The target was the flagellar FliJ protein from Spirochaetota.

Target sequence: MKKFKFRLQALLDIREAKEKEVQNELSRVVALQNRERAVQEEYRGRLAEQRGKYAERLRGGGFAPSDIMMYERYIEFAHRVIERQQEKIEAMEPEIKKVRERLVEAARERRVVEKLKEKKWNEYLYELNRETARENDDMNQKLYGRQLRSLTEGAVL

Starting minibinder: EDLEELREEMSRRFEELMREFPPDDELAEAARDFFEPLIRSLRSGDSHDEDLWDLFEPFLEIMLRAL

Structure prediction before any mutation:
Amino acid sequence: MKKFKFRLQALLDIREAKEKEVQNELSRVVALQNRERAVQEEYRGRLAEQRGKYAERLRGGGFAPSDIMMYERYIEFAHRVIERQQEKIEAMEPEIKKVRERLVEAARERRVVEKLKEKKWNEYLYELNRETARENDDMNQKLYGRQLRSLTEGAVL
Amino acid sequence: EDLEELREEMSRRFEELMREFPPDDELAEAARDFFEPLIRSLRSGDSHDEDLWDLFEPFLEIMLRAL
Repeated sequence: MKKFKFRLQALLDIREAKEKEVQNELSRVVALQNRERAVQEEYRGRLAEQRGKYAERLRGGGFAPSDIMMYERYIEFAHRVIERQQEKIEAMEPEIKKVRERLVEAARERRVVEKLKEKKWNEYLYELNRETARENDDMNQKLYGRQLRSLTEGAVL
Repeated sequence: EDLEELREEMSRRFEELMREFPPDDELAEAARDFFEPLIRSLRSGDSHDEDLWDLFEPFLEIMLRAL
């Protein structure tokens, strides 16, 4: 009975290493984009906080018309900052898309070799099961013959 | 005096940042529209300038980082 050996294992290992390499690259570029999204959420949180403080001061009175204009300019600037950040986040999408496409291709290339290995493994299992079935039949025939002899000897008594 | 130091640092940071933008960049224009009056208000020494600073100061460092 021979052990299973897949002759293209070195190619499979190369394809798996390549896929892993591209996956690591994808993870890195996505992490960079996520950091930019976190910065954007920080800007939005600060804007919401300032809007709350401004509303509170309006209820308290004491704002001049010039203060209202300053607040409006602040809101406009804050929105421009958030818009620029969104553009930065979106500008990263083409590279992420290219890396994702490379990952899909690398996965497909690895899967081709993996499918061949599965086929060879199933062929090996089929032959192993046939050999095992023959060995079990031979053993059962030997056990039945021994059992028959034992019963025959006991009956002569 | 502490307010004057903040004004000077804010002006310095703002000038440094604006050097990197084209003259007609929309974000830079919005930044000028907001920061120049704020810095001028702080220089005037009006007492509610401290209230305006308290309102905006926590955001300024993040906004300068965004630019």

Every structure and outcome here was computed, and none was confirmed by experiment.

The L38I+F56L+R65A variant was predicted to bind worse, so the starting design stayed the reference. Binder L38 had rested on target M70, F56 had covered target M70 and Y74, and R65 had formed a salt bridge with target E42. The variant could not be placed reliably, but losing both an aromatic ring and a charge pair plausibly hurt.

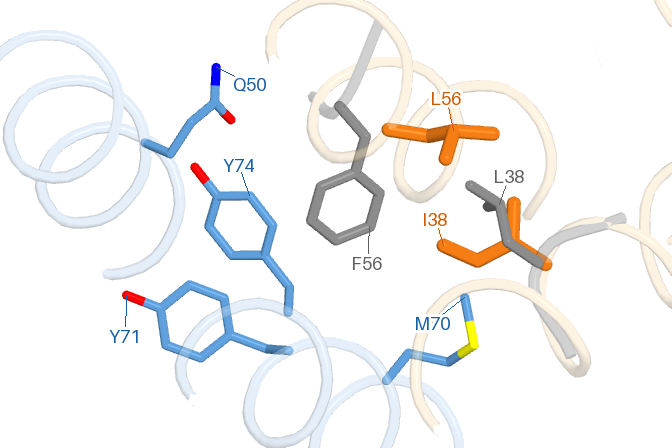
F56L and L38I laid onto the earlier pose near target M70 and Y74, with old side chains gray, new ones orange and target residues blue. Throughout, dashed lines are the polar contacts of just the one model drawn; the text counts only contacts that most of the models share.

The predicted verdict on L27Q+F34Y+F35L was weaker binding. In the binder's second helix, L27, F34 and F35 had all leaned on target F77. With no trustworthy pose, one could only infer that making two of them more polar and shrinking the third suited that ring poorly.

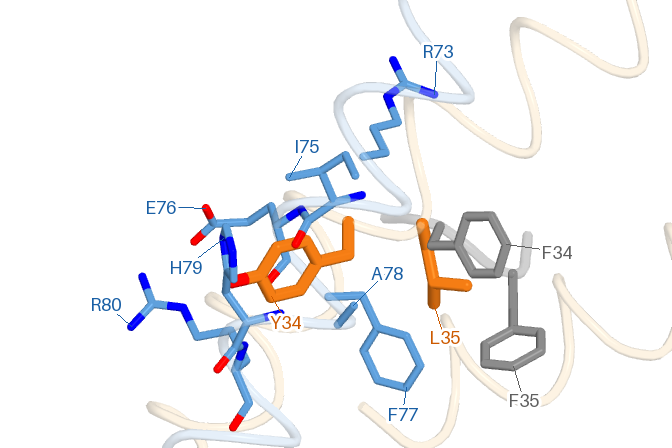
F34Y and F35L laid onto the earlier pose near target R73, F77 and R80.

With L27M+F35Y+D51E, modelled binding dropped. Binder L27 and F35 had packed against target F77, while D51 had paired with target R57. These substitutions largely preserved the chemistry, so shape or reach may have mattered, though the variant's position was too uncertain to tell.

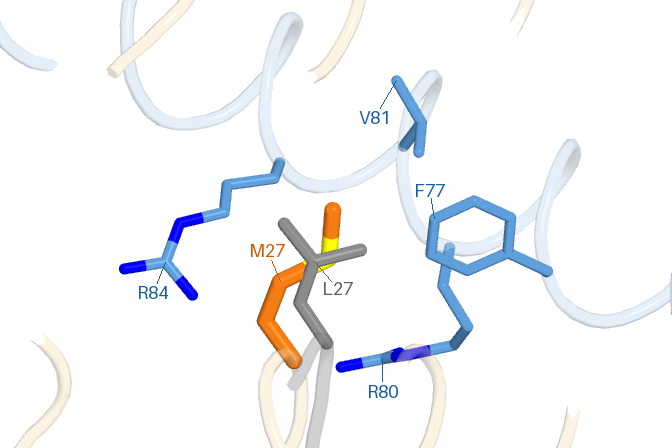
L27M beside target F77, R80, V81 and R84.

Carrying A31N+F34Y, the binder was predicted to be weaker than the reference. Its small A31 had sat against target F77, and F34 against target R73, Y74 and F77. No dependable pose emerged, but both substitutions added polar groups that would be costly to bury against aromatic rings.

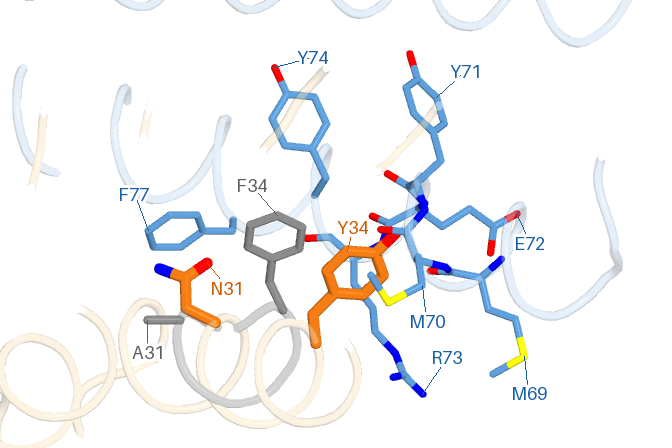
F34Y and A31N laid onto the earlier pose near target R73, Y74 and F77.

The L52E+I62K+L67W variant was set aside for weaker predicted binding. Binder L52 had grazed target R57 and D67, I62 had lain against target E42, Y43 and R46, and the binder's L67 had no lasting partner. The new charges might have been repelled by target D67 and R46, although no reliable structure showed this.

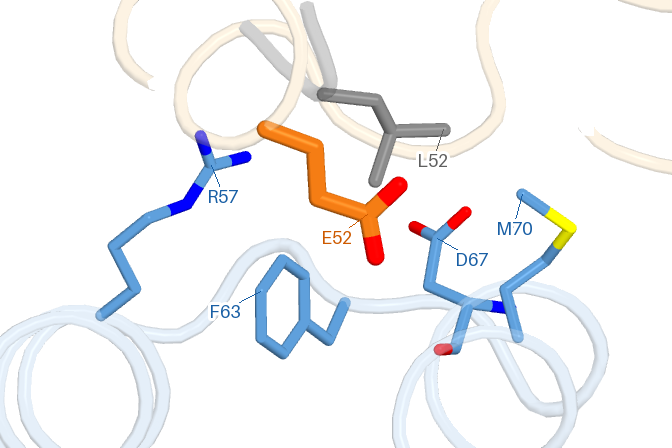
L52E laid onto the earlier pose near target R57, D67 and M70.

For D33Y+F34W+L67I, the computed verdict was worse binding. Binder D33 had only brushed target R73, and L67 lay outside the interface, whereas F34 had been well seated on target R73, Y74 and F77. Larger rings may have crowded that patch, but the placement was again uncertain.

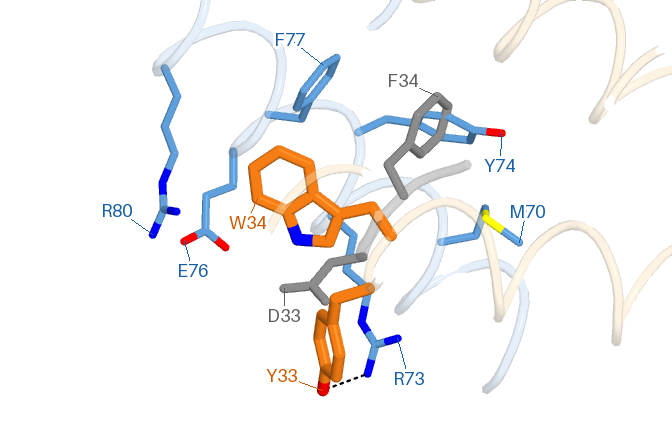
F34W and D33Y beside target R73, Y74 and F77.

E26N+A31E+M63Q lowered binding in the model. Binder E26 had formed a salt bridge with target R80, and A31 and M63 had both touched target F77. The variant lacked a convincing pose; presumably, removing the charge pair and flanking the ring with polar side chains was unfavorable.

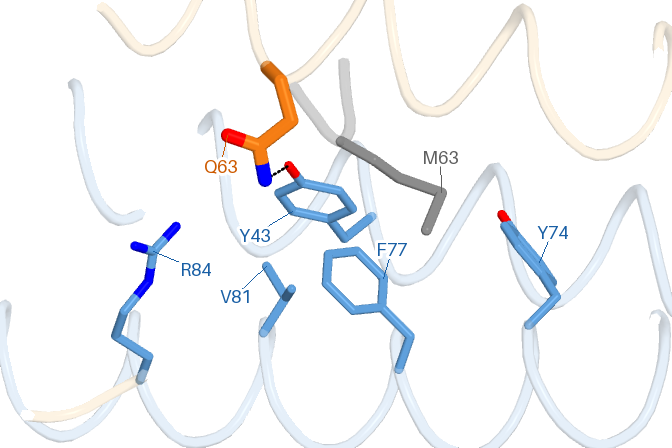
M63Q beside target Y74, F77 and V81.

With H48K+D51N, the binder was predicted to be far stronger, and it became the reference. In the binder's loop, H48 had hydrogen-bonded to target D67, which K48 only skimmed. In its third helix, N51 kept a backbone hydrogen bond with target R57 but gave up the salt bridge. These thinner contacts did not explain the gain, though less negative charge near target D67 may have helped.

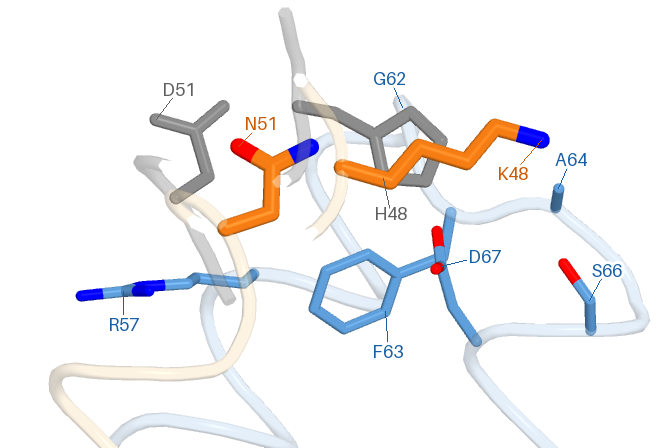
H48K and D51N beside target R57 and D67.

The D49P+L52M+P58G variant was a keeper, with better predicted binding, and became the reference. Binder position 49 made no lasting contact either way, and M52 lay on target D67 and M70 as leucine had. G58 gave up the proline's contact with target R46. Elsewhere, binder P37 reached target M70, and D33 replaced E26 as the partner of target R80. Moving a proline from mid-helix toward the helix's start, where it is better tolerated, may have eased the fit.

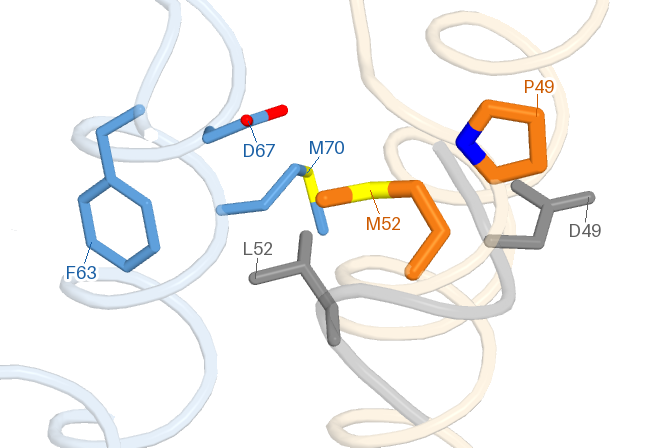
L52M and D49P near target F63, D67 and M70.

The predicted verdict on D25P+K48N+M63L was improved binding, and all three were carried into a new reference. Binder P25 lost a faint contact with target R84. N48 left target G62 but retained a backbone hydrogen bond with target D67, and L63 stayed on target F77. Binder D24 and E29 gained salt bridges to target R84 and R80, respectively, which may have outweighed some lost packing on target F77 and V81.

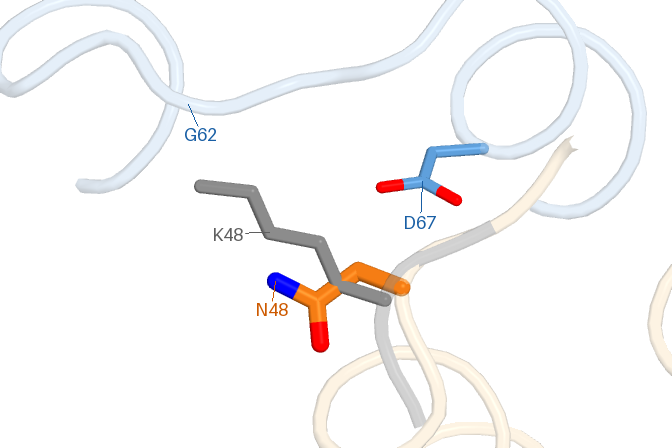
K48N beside target G62 and D67.

With L27F+S41D+F59Y, modelled binding fell sharply. Binder L27 had touched target R84, S41 had grazed target S66 and M70, and F59 had nestled against target Y74 and F77. No credible pose remained. Extra bulk, a charge near the methionine or a hydroxyl among the rings could each have been responsible.

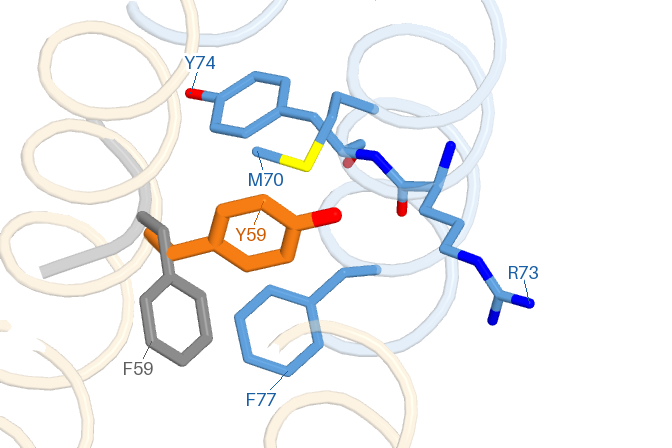
F59Y beside target Y74 and F77.

Carrying D24I+L27I+P37S, the binder was expected to be weaker than the reference. Its I27 extended to target F77 and V81, and S37 added a hydrogen bond with target R73. However, I24 traded the salt bridge with target R84 for simple packing, and binder E29 lost target R80. The added contacts apparently could not replace those charge pairs.

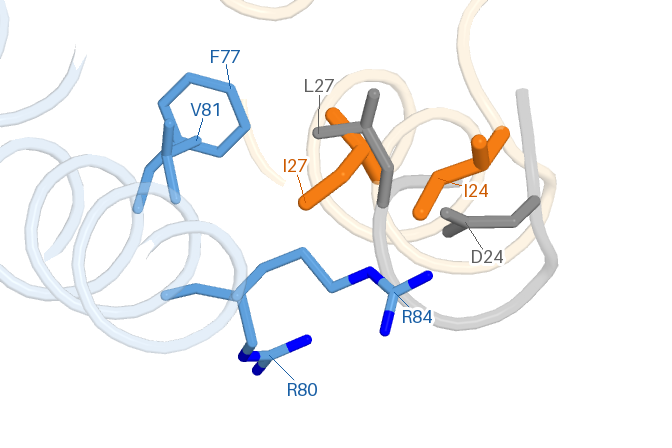
L27I and D24I beside target F77, V81 and R84.

The A30D+F59M+I62L variant was dropped for worse predicted binding. Binder D30 gained a salt bridge with target R80, but E29 lost its own. M59 held target F77 while losing Y74, and L62 no longer reached target V81. The third helix thus seemed to cover the hydrophobic surface less fully.

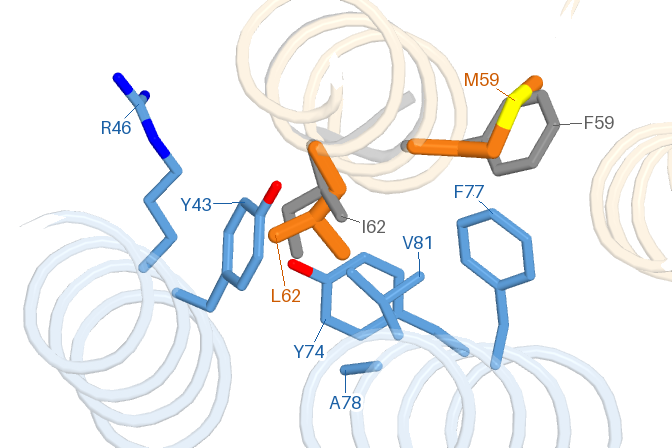
I62L and F59M beside target Y43, Y74, F77 and V81.

For A30E+F59M+E61D, the computed verdict was much worse binding. Binder D61 preserved the salt bridge with target R46, while E30 took over target R80 from E29, and M59 again lost target Y74. Both this variant and the last had put an acid against target F77 and removed the binder's ring at 59, so neither change could be blamed alone. The contacts did not explain the steeper fall.

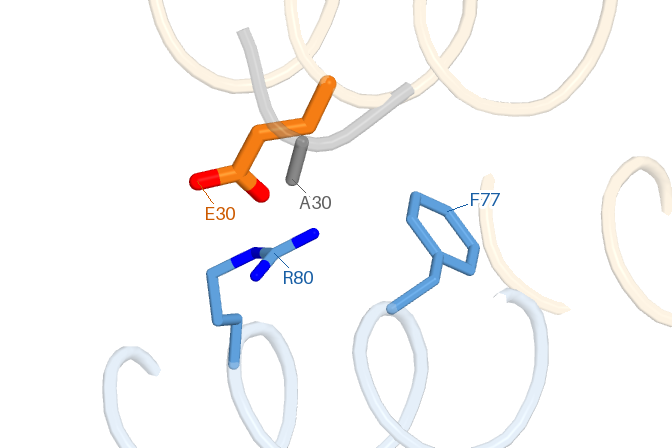
A30E beside target F77 and R80.

With E26Q+A30Y+D54E, binding held about steady in the model, and the reference was retained. Binder Q26 stayed on target R84 and removed a like-charge encounter with target E87. Y30 kept target F77 and R80 and reached R84, while E54 still paired with target K53 and R57. Losing the bridge from binder E29 to target R80 may have offset any benefit.

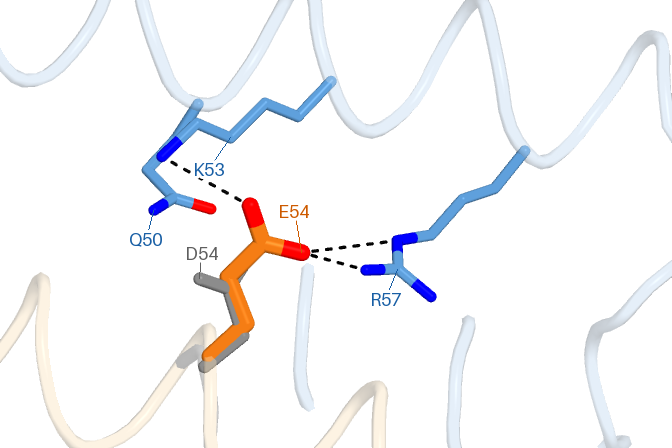
D54E beside target K53 and R57.

Carrying E26K+N51D+D54E, the binder was predicted to be about as strong as the reference, which stayed. Its K26 formed a salt bridge with target E87. D51 paired with target R57 but faced the like charge of target D67, and E54 kept only target K53. The trades seemed to cancel, and aspartate at 51 was evidently tolerable in this setting.

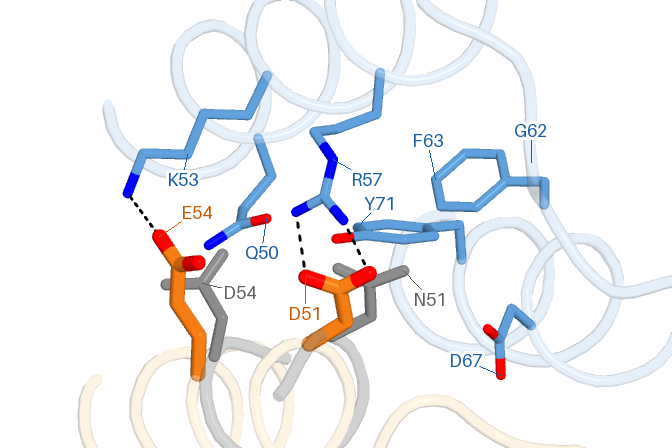
N51D and D54E beside target K53, R57 and D67.

The A30G+L63F variant brought no clear predicted gain or loss and was not kept. Binder G30 nearly lost touch with target F77 and R80, while F63 remained on target F77. Binder L27 gained that ring too, perhaps compensating as F59 lost target Y74 and E29 lost target R80.

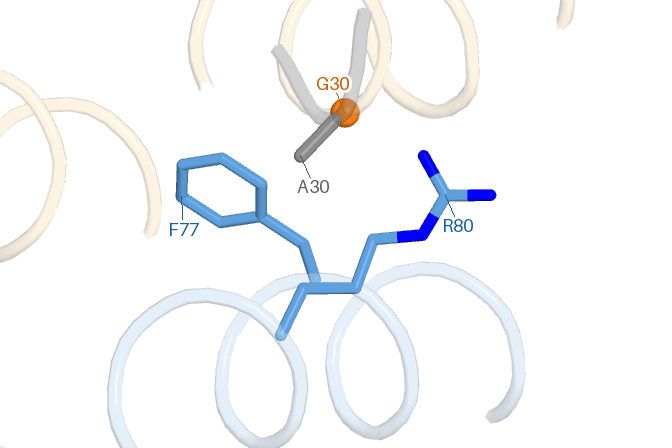
A30G beside target F77 and R80.

The best design overall was the one completed by D25P+K48N+M63L. It differed from the start by D25P+H48N+D49P+D51N+L52M+P58G+M63L and had a confidently modelled interface, with far better predicted binding.

Final sequence: EDLEELREEMSRRFEELMREFPPDPELAEAARDFFEPLIRSLRSGDSNPENMWDLFEGFLEILLRAL

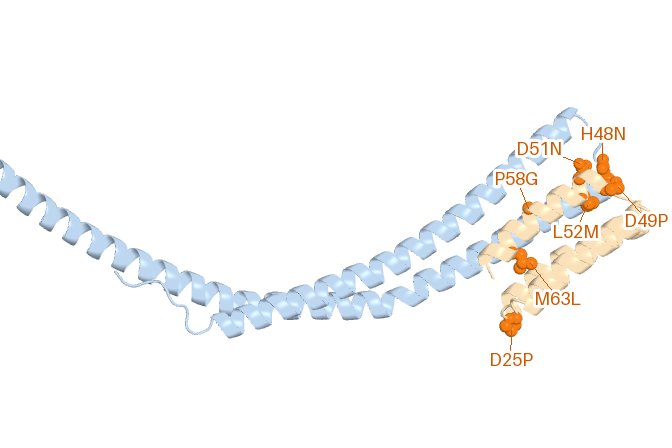
The final complex, with the target pale blue, the binder pale orange and the side chains that differ from the start as orange spheres.

Taken together, the predictions favored a hydrophobic center with charged partners around it, although grouped substitutions left each residue's share uncertain. Binder F34, P37, L38, M52 and L55 surrounded target M70, with F34 and L55 also reaching Y74. Phenylalanine at binder 59 covered target Y74 and F77, and isoleucine at 62 spanned target Y43 to V81. Leucine or phenylalanine suited binder 63, and position 30 accepted uncharged residues of very different sizes.

At the rim, the predictions favored acids at binder 24 for target R84, at 29 and 33 for R80, at 54 for K53 and R57, and at 61 for R46. Binder R65 paired with target E42, and neutral asparagines at 48 and 51 hydrogen-bonded with target D67.

The changes to avoid, on these predictions, were acids at binder 30, polar residues at 31 or 63 beside target F77, and the replacements tried for binder L27, F34, F35, F59 and I62. An added salt bridge was no guarantee of better predicted binding, particularly when it displaced another or came with thinner packing on the target's aromatic rings.